# Designing a nanobody against a heme-binding protein

The target is a heme-binding protein from Gammaproteobacteria.

Target sequence: MTSKLHNYVMALFFIFLSTTACAQEDESLMTYDLATRAMEAAEAYAREQGWNVTILITDQNNSVVMVRRLDGAGARTWDFATAKALAVNETGLSSGEYGRRILAQEIEEVEGAVTFAGGVPVFVNGQRIGAIATSGVRANQDEEVSIAGAETIGSTSSN

Starting nanobody, numbered sequentially along the chain: EVQLVESGGGLVQPGGSLRLSCAASGYTSSIHLMGWYRQAPGKGREFVAAIDWDGKINYADSVKGRFTISRDNSKNTVYLQMNSLRAEDTAVYYCAALTTDRGAEPYWGQGTQVTVSS

Here is the predicted structure of the unmutated complex.
């Protein structure tokens, strides 16, 4: 009688532990609060410059946390920002550095990524927590917007 | 479509200099990175130098300090200034461009011959 009850308790406990562990492995390191701070700074920078852009923020798993498409940003800016963030999350490099290494034959192509600047990684204490990517102006200007956001919550390099 | 035309190749003695040019035409607003490759007879194509839209530059180690890549913003043209040339620099030099419409697949020029011989 008692051994059967013990086995049911152990089985239920394993089921709950497995479910809890899987949920924690999906936890976004780019929290909503961090993304909000980065987004406010990136948008403020873009508005100060008079640039109409899409700003996209992902977590470390390339999952979107927050997007703002400013008035006047073209329809394709969402797709470009997404593809820049993909380059960042797959390689750990800025999307501009990814492109330079592609041309230098130092790295393999990431399907669906683009090779131009505007996406940057965000590191906190040496860990990449996600990416910020901007599209709508020149690629180096897009990157300035992304850096302005990233530097309010972390750095764009692992050091 | 983007088309790339190289020029400025030729015969030069060791220690000499050449300046290569690559002029882009067609849908040039899509270009965000341009560079140079070279291929010696019987060898694979080798990266030489690249410059992106904002002027960031990469060189192969074998040419660093001897070659300079630059861009003429008014003419969609990149240059390769080659100084202190050596026999091992002998190759066909190709211009390449990455564009926003082809992912990682570059456009290529037809090449210009550089021969370093005494």

All structures and binding effects here are computed predictions, not experimental measurements.

## CDR3 and the tip of CDR2

Does A96→F render the binder less effective at binding the target? Yes, it is predicted to be far less effective. Binder A96, at the base of CDR3, only grazes target L103, and with phenylalanine the complex cannot be modelled reliably. There is probably too little room for a ring. The starting design remains the reference.

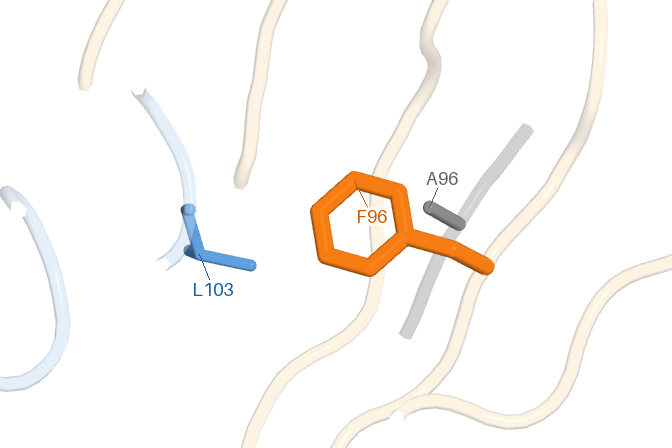
A96→F beside target L103, with the old side chain in gray, the new one in orange and target residues in blue. Each close-up shows one of several predicted models, with close polar atoms joined by dashes; the text goes by what most predictions agree on, which may be fewer bonds.

What verdict would you give D101→R? Favourable; predicted binding goes up, and this variant becomes the reference. The binder's CDR3 aspartate makes no lasting contact, while arginine brushes target V114 and F116. Binder F47 gains a backbone hydrogen bond to target Q105, but other contacts go, including the salt bridge from binder K56 to target E143. These changes do not clearly explain the gain.

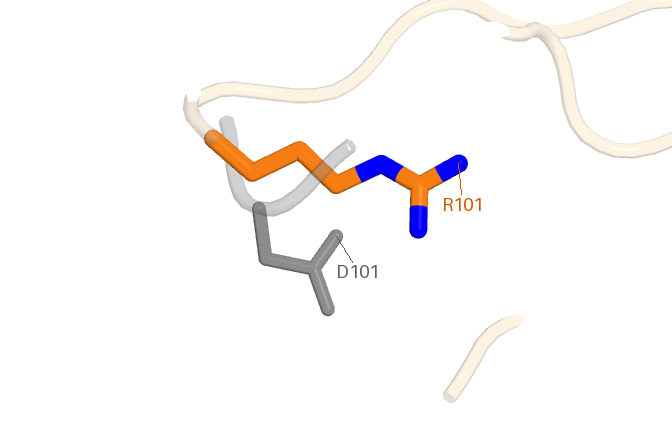
D101→R, with no target residue close enough to be drawn.

True or false: W53→L makes the nanobody a weaker binder. False; its predicted binding barely shifts. The CDR2 tryptophan only skims target R138 and N140, and leucine has no consistent partner, so the ring seems to contribute little in this setting. The reference keeps W53.

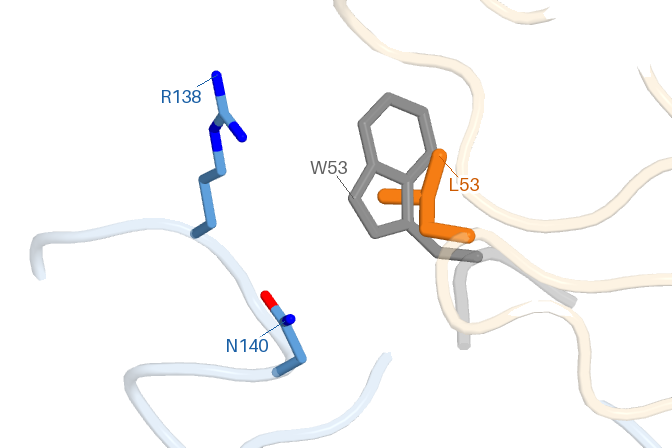
W53→L near target R138 and N140.

## Across the three loops

Does D52→N/R102→Y/G103→F make the binder less effective? Yes, far less in the prediction, which finds no dependable binding arrangement. In the reference, binder D52 forms a salt bridge with target R100, binder R102 hydrogen-bonds to the backbone of target D79 and G112, and binder G103 lies lightly against target E109, A113 and T115. Either lost charge or the added bulk could be responsible, and the variant is dropped.

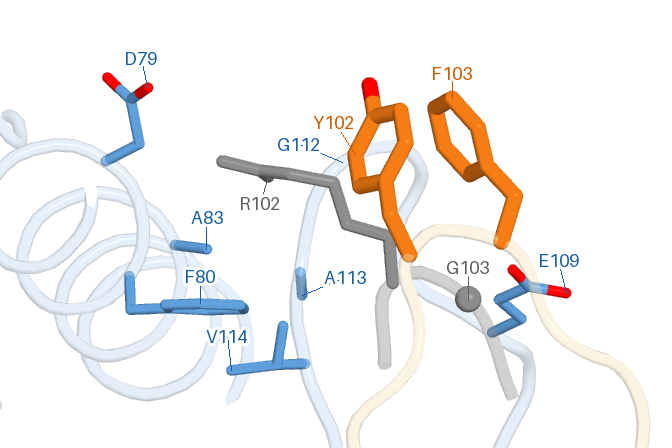
R102→Y/G103→F laid onto the earlier design's pose, near target D79, E109, G112, A113 and V114.

How would you judge D54→T/I57→T/G103→P? Very unfavourable; predicted binding falls sharply, with no reliable complex. In CDR2, threonine at 54 removes a negative charge near target E143, while binder I57 has no regular target contact to lose. Proline restricts the CDR3 backbone where glycine allows freedom. No single substitution can be blamed, and the reference stands.

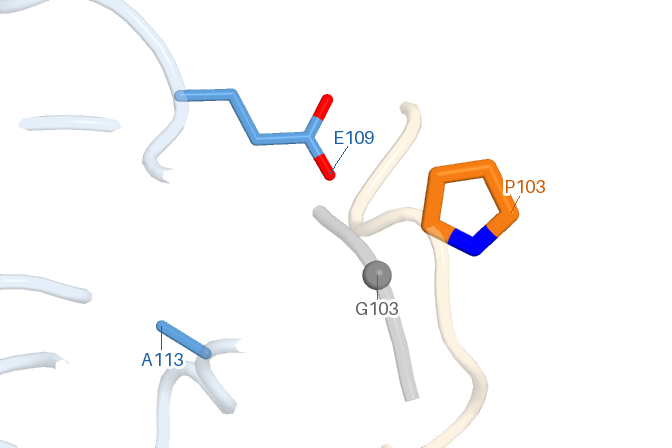
G103→P from this variant, beside target E109 and A113.

True or false: G103→P alone weakens the binder. True, predicted binding is weaker, so the reference is unchanged. Glycine grazes target E109, A113 and T115, whereas proline reaches only E109. Binder F47 loses its contact with target L103 and its hydrogen bond to Q105, although binder Y37 gains one to the backbone of target A104. The stiffer loop may seat the nanobody differently.

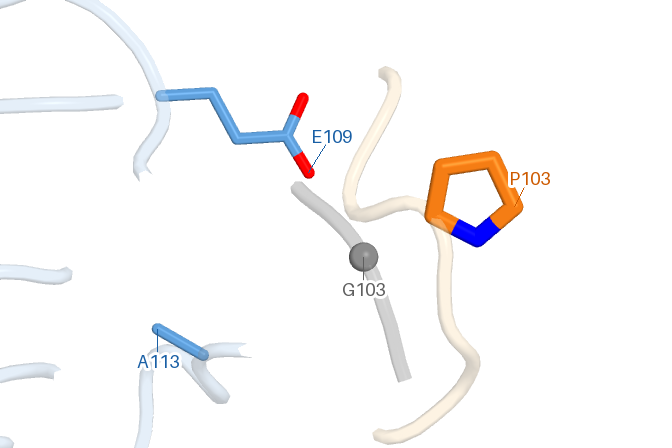
G103→P next to target E109 and A113.

Does L33→V leave the binder less effective? Yes, it is predicted to bind less well and is set aside. In CDR1, leucine rests against target R100 and L103, while the shorter valine reaches only L103. Binder L98 also loses touch with target T115, and the F47 hydrogen bond to target Q105 goes. In this setting, valine seems to leave the space underfilled.

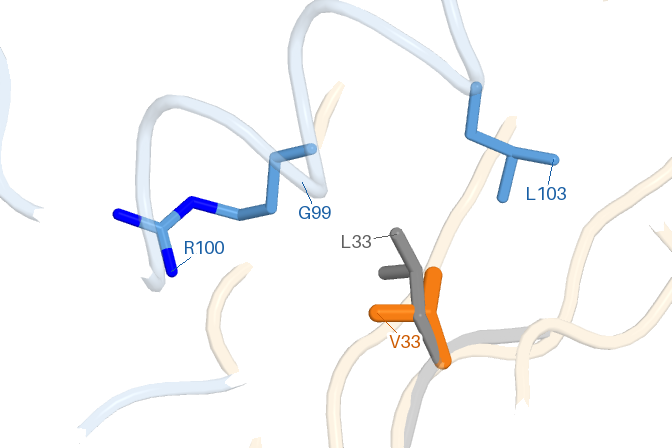
L33→V facing target G99, R100 and L103.

What is your verdict on L33→V/D54→T/G103→P? Favourable; predicted binding rises, and all three substitutions enter the reference. Binder V33 now nestles against target G99, R100 and L103. Binder T54 meets target N140 without the aspartate's like charge near E143, and P103 still grazes target E109. Binder K56 regains its salt bridge to target E143 and binder N58 hydrogen-bonds to target R100, though binder H32 lets go of target T115.

Relief of charge repulsion may let CDR2 settle closer, but D54→T is never tested alone. The credit belongs to the combination, even though two of its members lower predicted binding separately.

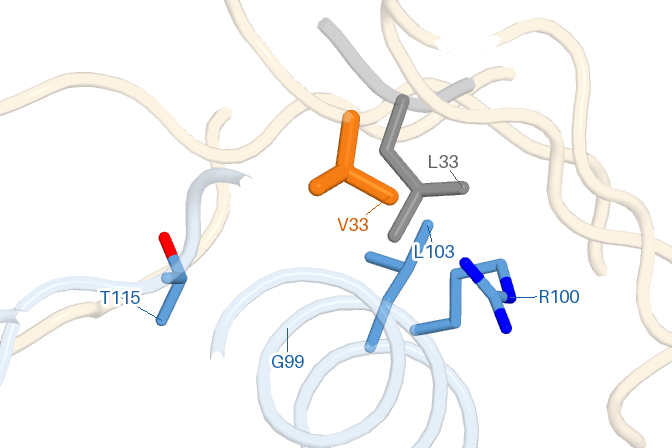
L33→V from this variant, among target G99, R100, L103 and T115.

## The charged contacts of CDR2 and CDR3

True or false: R102→L makes the nanobody a weaker binder. True, it is predicted to be much weaker, with no trustworthy pose, and the reference keeps arginine. Binder R102 forms a salt bridge with target D79, hydrogen-bonds to the backbone of G112 and lies along G112, A113 and V114. Leucine offers nonpolar surface but can supply neither polar interaction, which probably accounts for the loss.

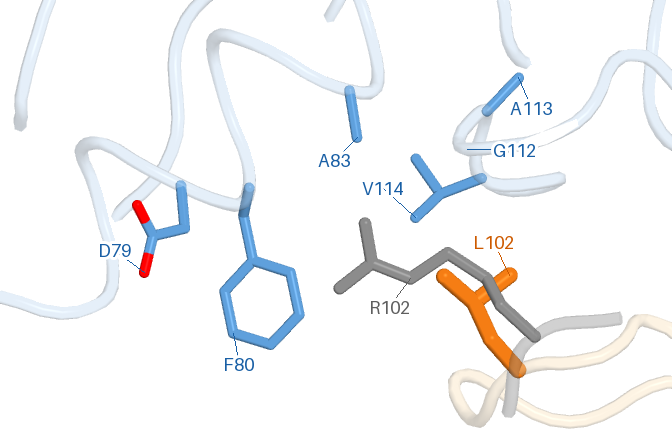
R102→L near target D79, G112, A113 and V114.

Does D52→W/T100→I/A104→V render the binder less effective? Yes, modelled binding drops steeply and no dependable complex emerges. In the reference, binder D52 pairs with target R100, binder T100 rests on target F116, and binder A104 makes a backbone hydrogen bond to target E109. Each replacement is bulkier, and tryptophan also removes a charge. Their effects cannot be separated, and none is kept.

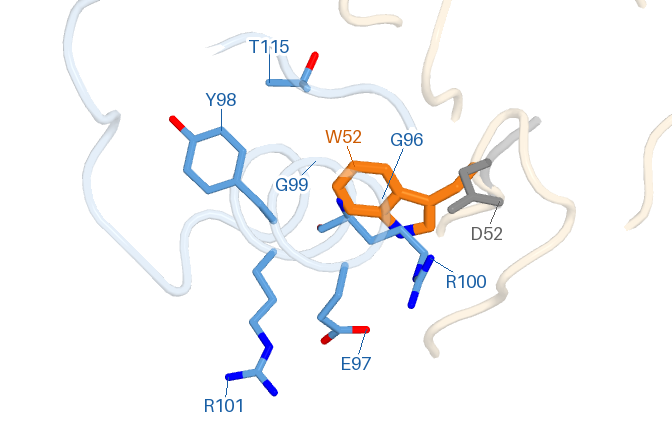
D52→W laid onto the earlier design's pose, near target G96, E97, G99 and R100.

What verdict does D52→A earn? Strongly unfavourable; predicted binding goes far down, without a reliable pose, and binder D52 stays. Alanine adds no bulk, so the likely cause is loss of the salt bridge and close contact with target R100. This also fits the variants carrying asparagine or tryptophan here, as neither has a negative charge.

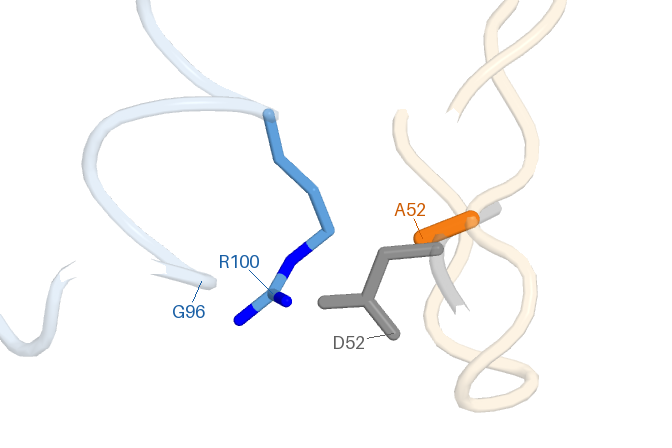
D52→A beside target G96 and R100.

True or false: R102→N weakens binding. True, the predicted loss is large, and the reference holds. Asparagine is polar but short and uncharged, and it keeps none of arginine's contacts with target D79 and G112 through V114. Binder P103 gains a backbone hydrogen bond to target T115, while binder A104 loses its own to E109. Together with leucine, this suggests that the position needs arginine's combination of reach, charge and hydrogen bonding.

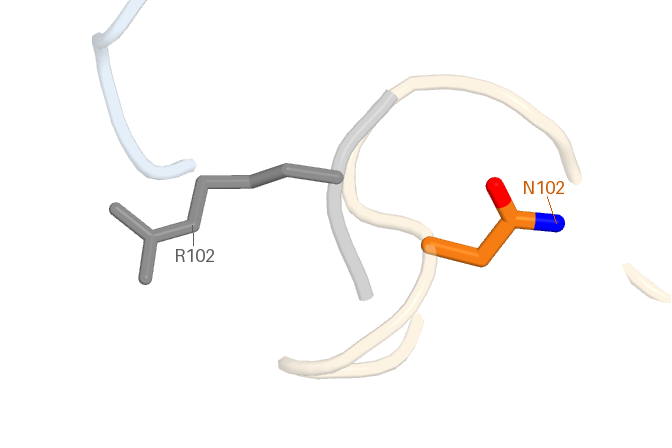
R102→N with the old binder laid onto the new pose, where no target residue is close enough to be drawn.

Is the binder less effective with K56→T? Yes, far less according to the prediction, which cannot place it with confidence. The CDR2 lysine lies along target R100 and forms a salt bridge with target E143. Threonine is uncharged and probably too short to do either job. The reference retains K56.

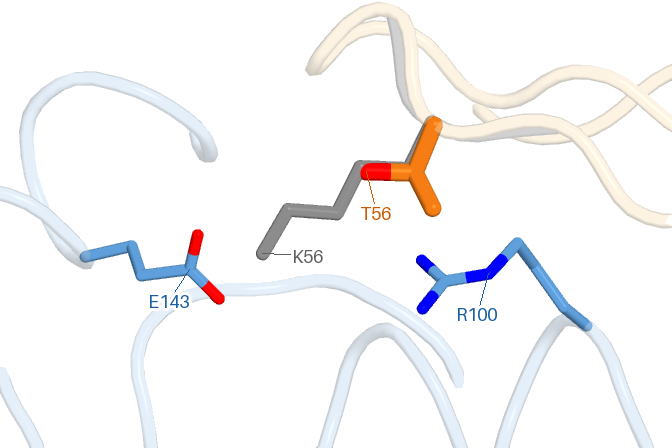
K56→T near target R100 and E143.

## Around target L103 and R100

How would you rate G35→L? Very unfavourable; predicted binding collapses, no convincing complex forms, and the substitution is discarded. Binder G35, at the end of CDR1, makes only glancing contact with target L103. As at binder A96, a light contact need not mean spare room: a larger side chain may fill the space that the target's leucine uses.

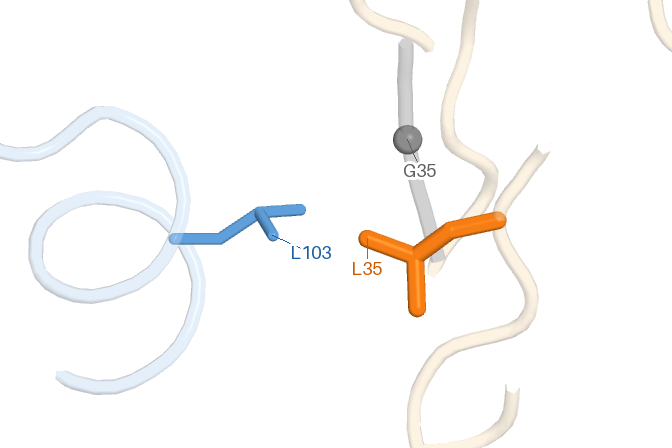
G35→L beside target L103.

True or false: M34→I makes the nanobody a weaker binder. True, it is predicted to be much weaker, so methionine stays. Both side chains only brush target L103, and the local contacts do not explain the drop. Farther away, binder R102 loses its links to target D79, G112 and V114. Branched isoleucine may alter the nanobody's internal packing and so shift CDR3.

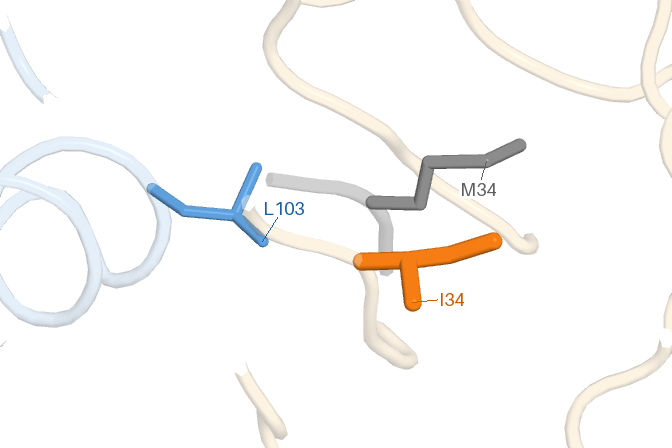
M34→I near target L103.

Does N58→A reduce the binder's effectiveness? Yes, predicted binding is far lower, and the reference is unchanged. The CDR2 asparagine lies against target R100 and hydrogen-bonds to it, while alanine makes no lasting contact. Binder V33 also loses target G99 and R100, and binder K56 now has its positive charge near that arginine. N58 seems to help hold target R100 in a position that suits the neighbouring binder residues.

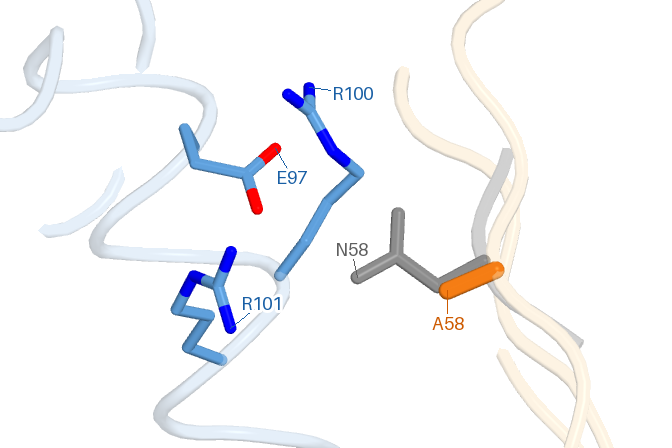
N58→A near target E97, R100 and R101.

## Nonpolar and aromatic contacts

What verdict would you give W53→L in the present reference? Favourable; predicted binding goes up, and the variant becomes the reference. The binder's tryptophan here presses against target R138 and A139, whereas leucine only skims A139 and N140. Less contact does not itself explain a gain, though a smaller side chain may fit more easily beside T54. The same substitution is neutral in the earlier design, so its value appears to depend on context.

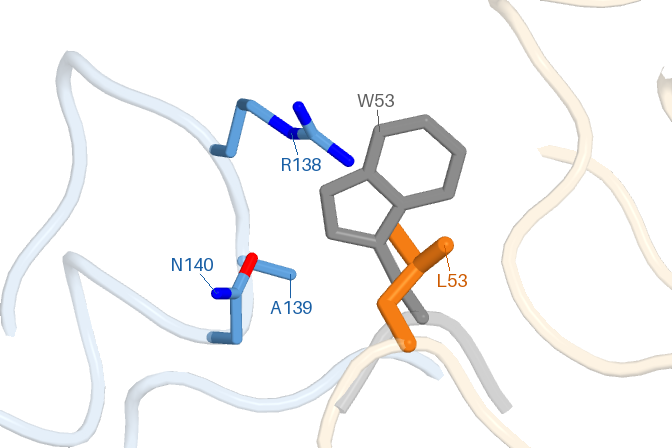
W53→L beside target R138, A139 and N140.

True or false: H32→F/L98→W/P106→I weakens the binder. True, predicted binding is far weaker, with no reliable pose, and the reference stands. Binder H32 rests on target F116, binder L98 fits against target I102, L103 and T115, and binder P106 meets target L103. Larger side chains may crowd this patch, or CDR3 may lose its shape without proline. The variant cannot distinguish these causes.

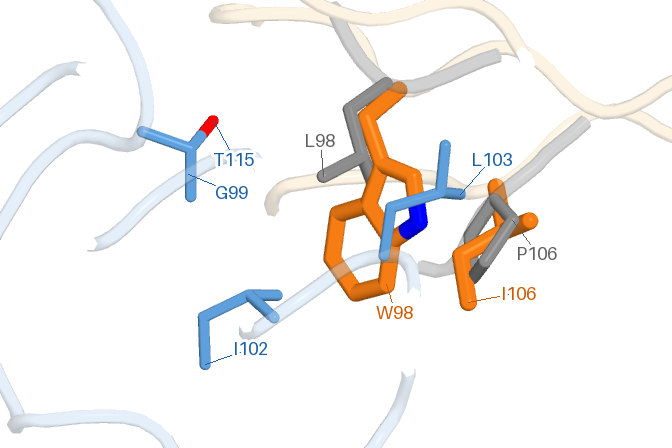
L98→W/P106→I laid onto the earlier design's pose, near target G99, I102, L103 and T115.

## What this target wants from a binder

The best design carries L33→V/W53→L/D54→T/D101→R/G103→P. It is predicted to bind far better than the start, with a confidently modelled interface.

Final sequence: EVQLVESGGGLVQPGGSLRLSCAASGYTSSIHVMGWYRQAPGKGREFVAAIDLTGKINYADSVKGRFTISRDNSKNTVYLQMNSLRAEDTAVYYCAALTTRRPAEPYWGQGTQVTVSS

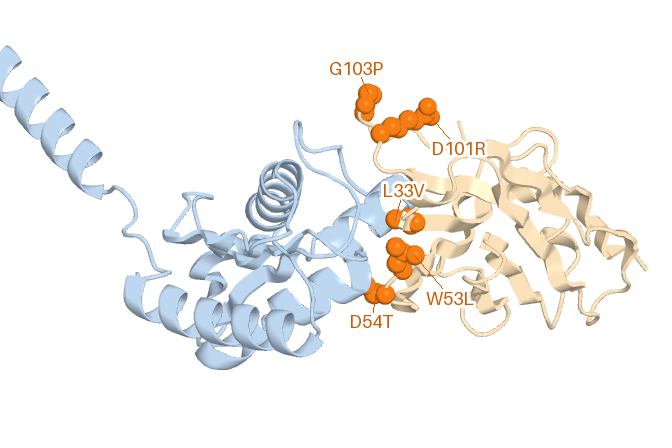
The whole final complex, with the target in pale blue, the binder in pale orange and side chains that differ from the start as orange spheres.

The predictions favour a polar cluster in CDR2 around target R100. Binder D52 supplies the opposite charge, N58 hydrogen-bonds to target R100 and E97, and K56 provides a long, positive side chain that reaches target E143. In CDR3 they favour arginine at binder position 102, which in the final model holds the backbone of target G112 and lies against V114, though its salt bridge to D79 is absent there.

Around target L103, the predictions favour moderate nonpolar side chains, as in binder V33, L98 and P106, with G35 and A96 left small. Binder Y37 hydrogen-bonds to the backbone of target L103 and A104, F47 rests on target A104, and binder H32 and T100 cover target F116. They also favour arginine at binder 101 and, in the final setting, leucine at 53. Binder V33, T54 and P103 are supported only as a set.

The changes to avoid, on these predictions, are adding bulk near target L103, stripping the charge or hydrogen bonding from binder positions 52, 56, 58 or 102, and replacing binder M34 with isoleucine.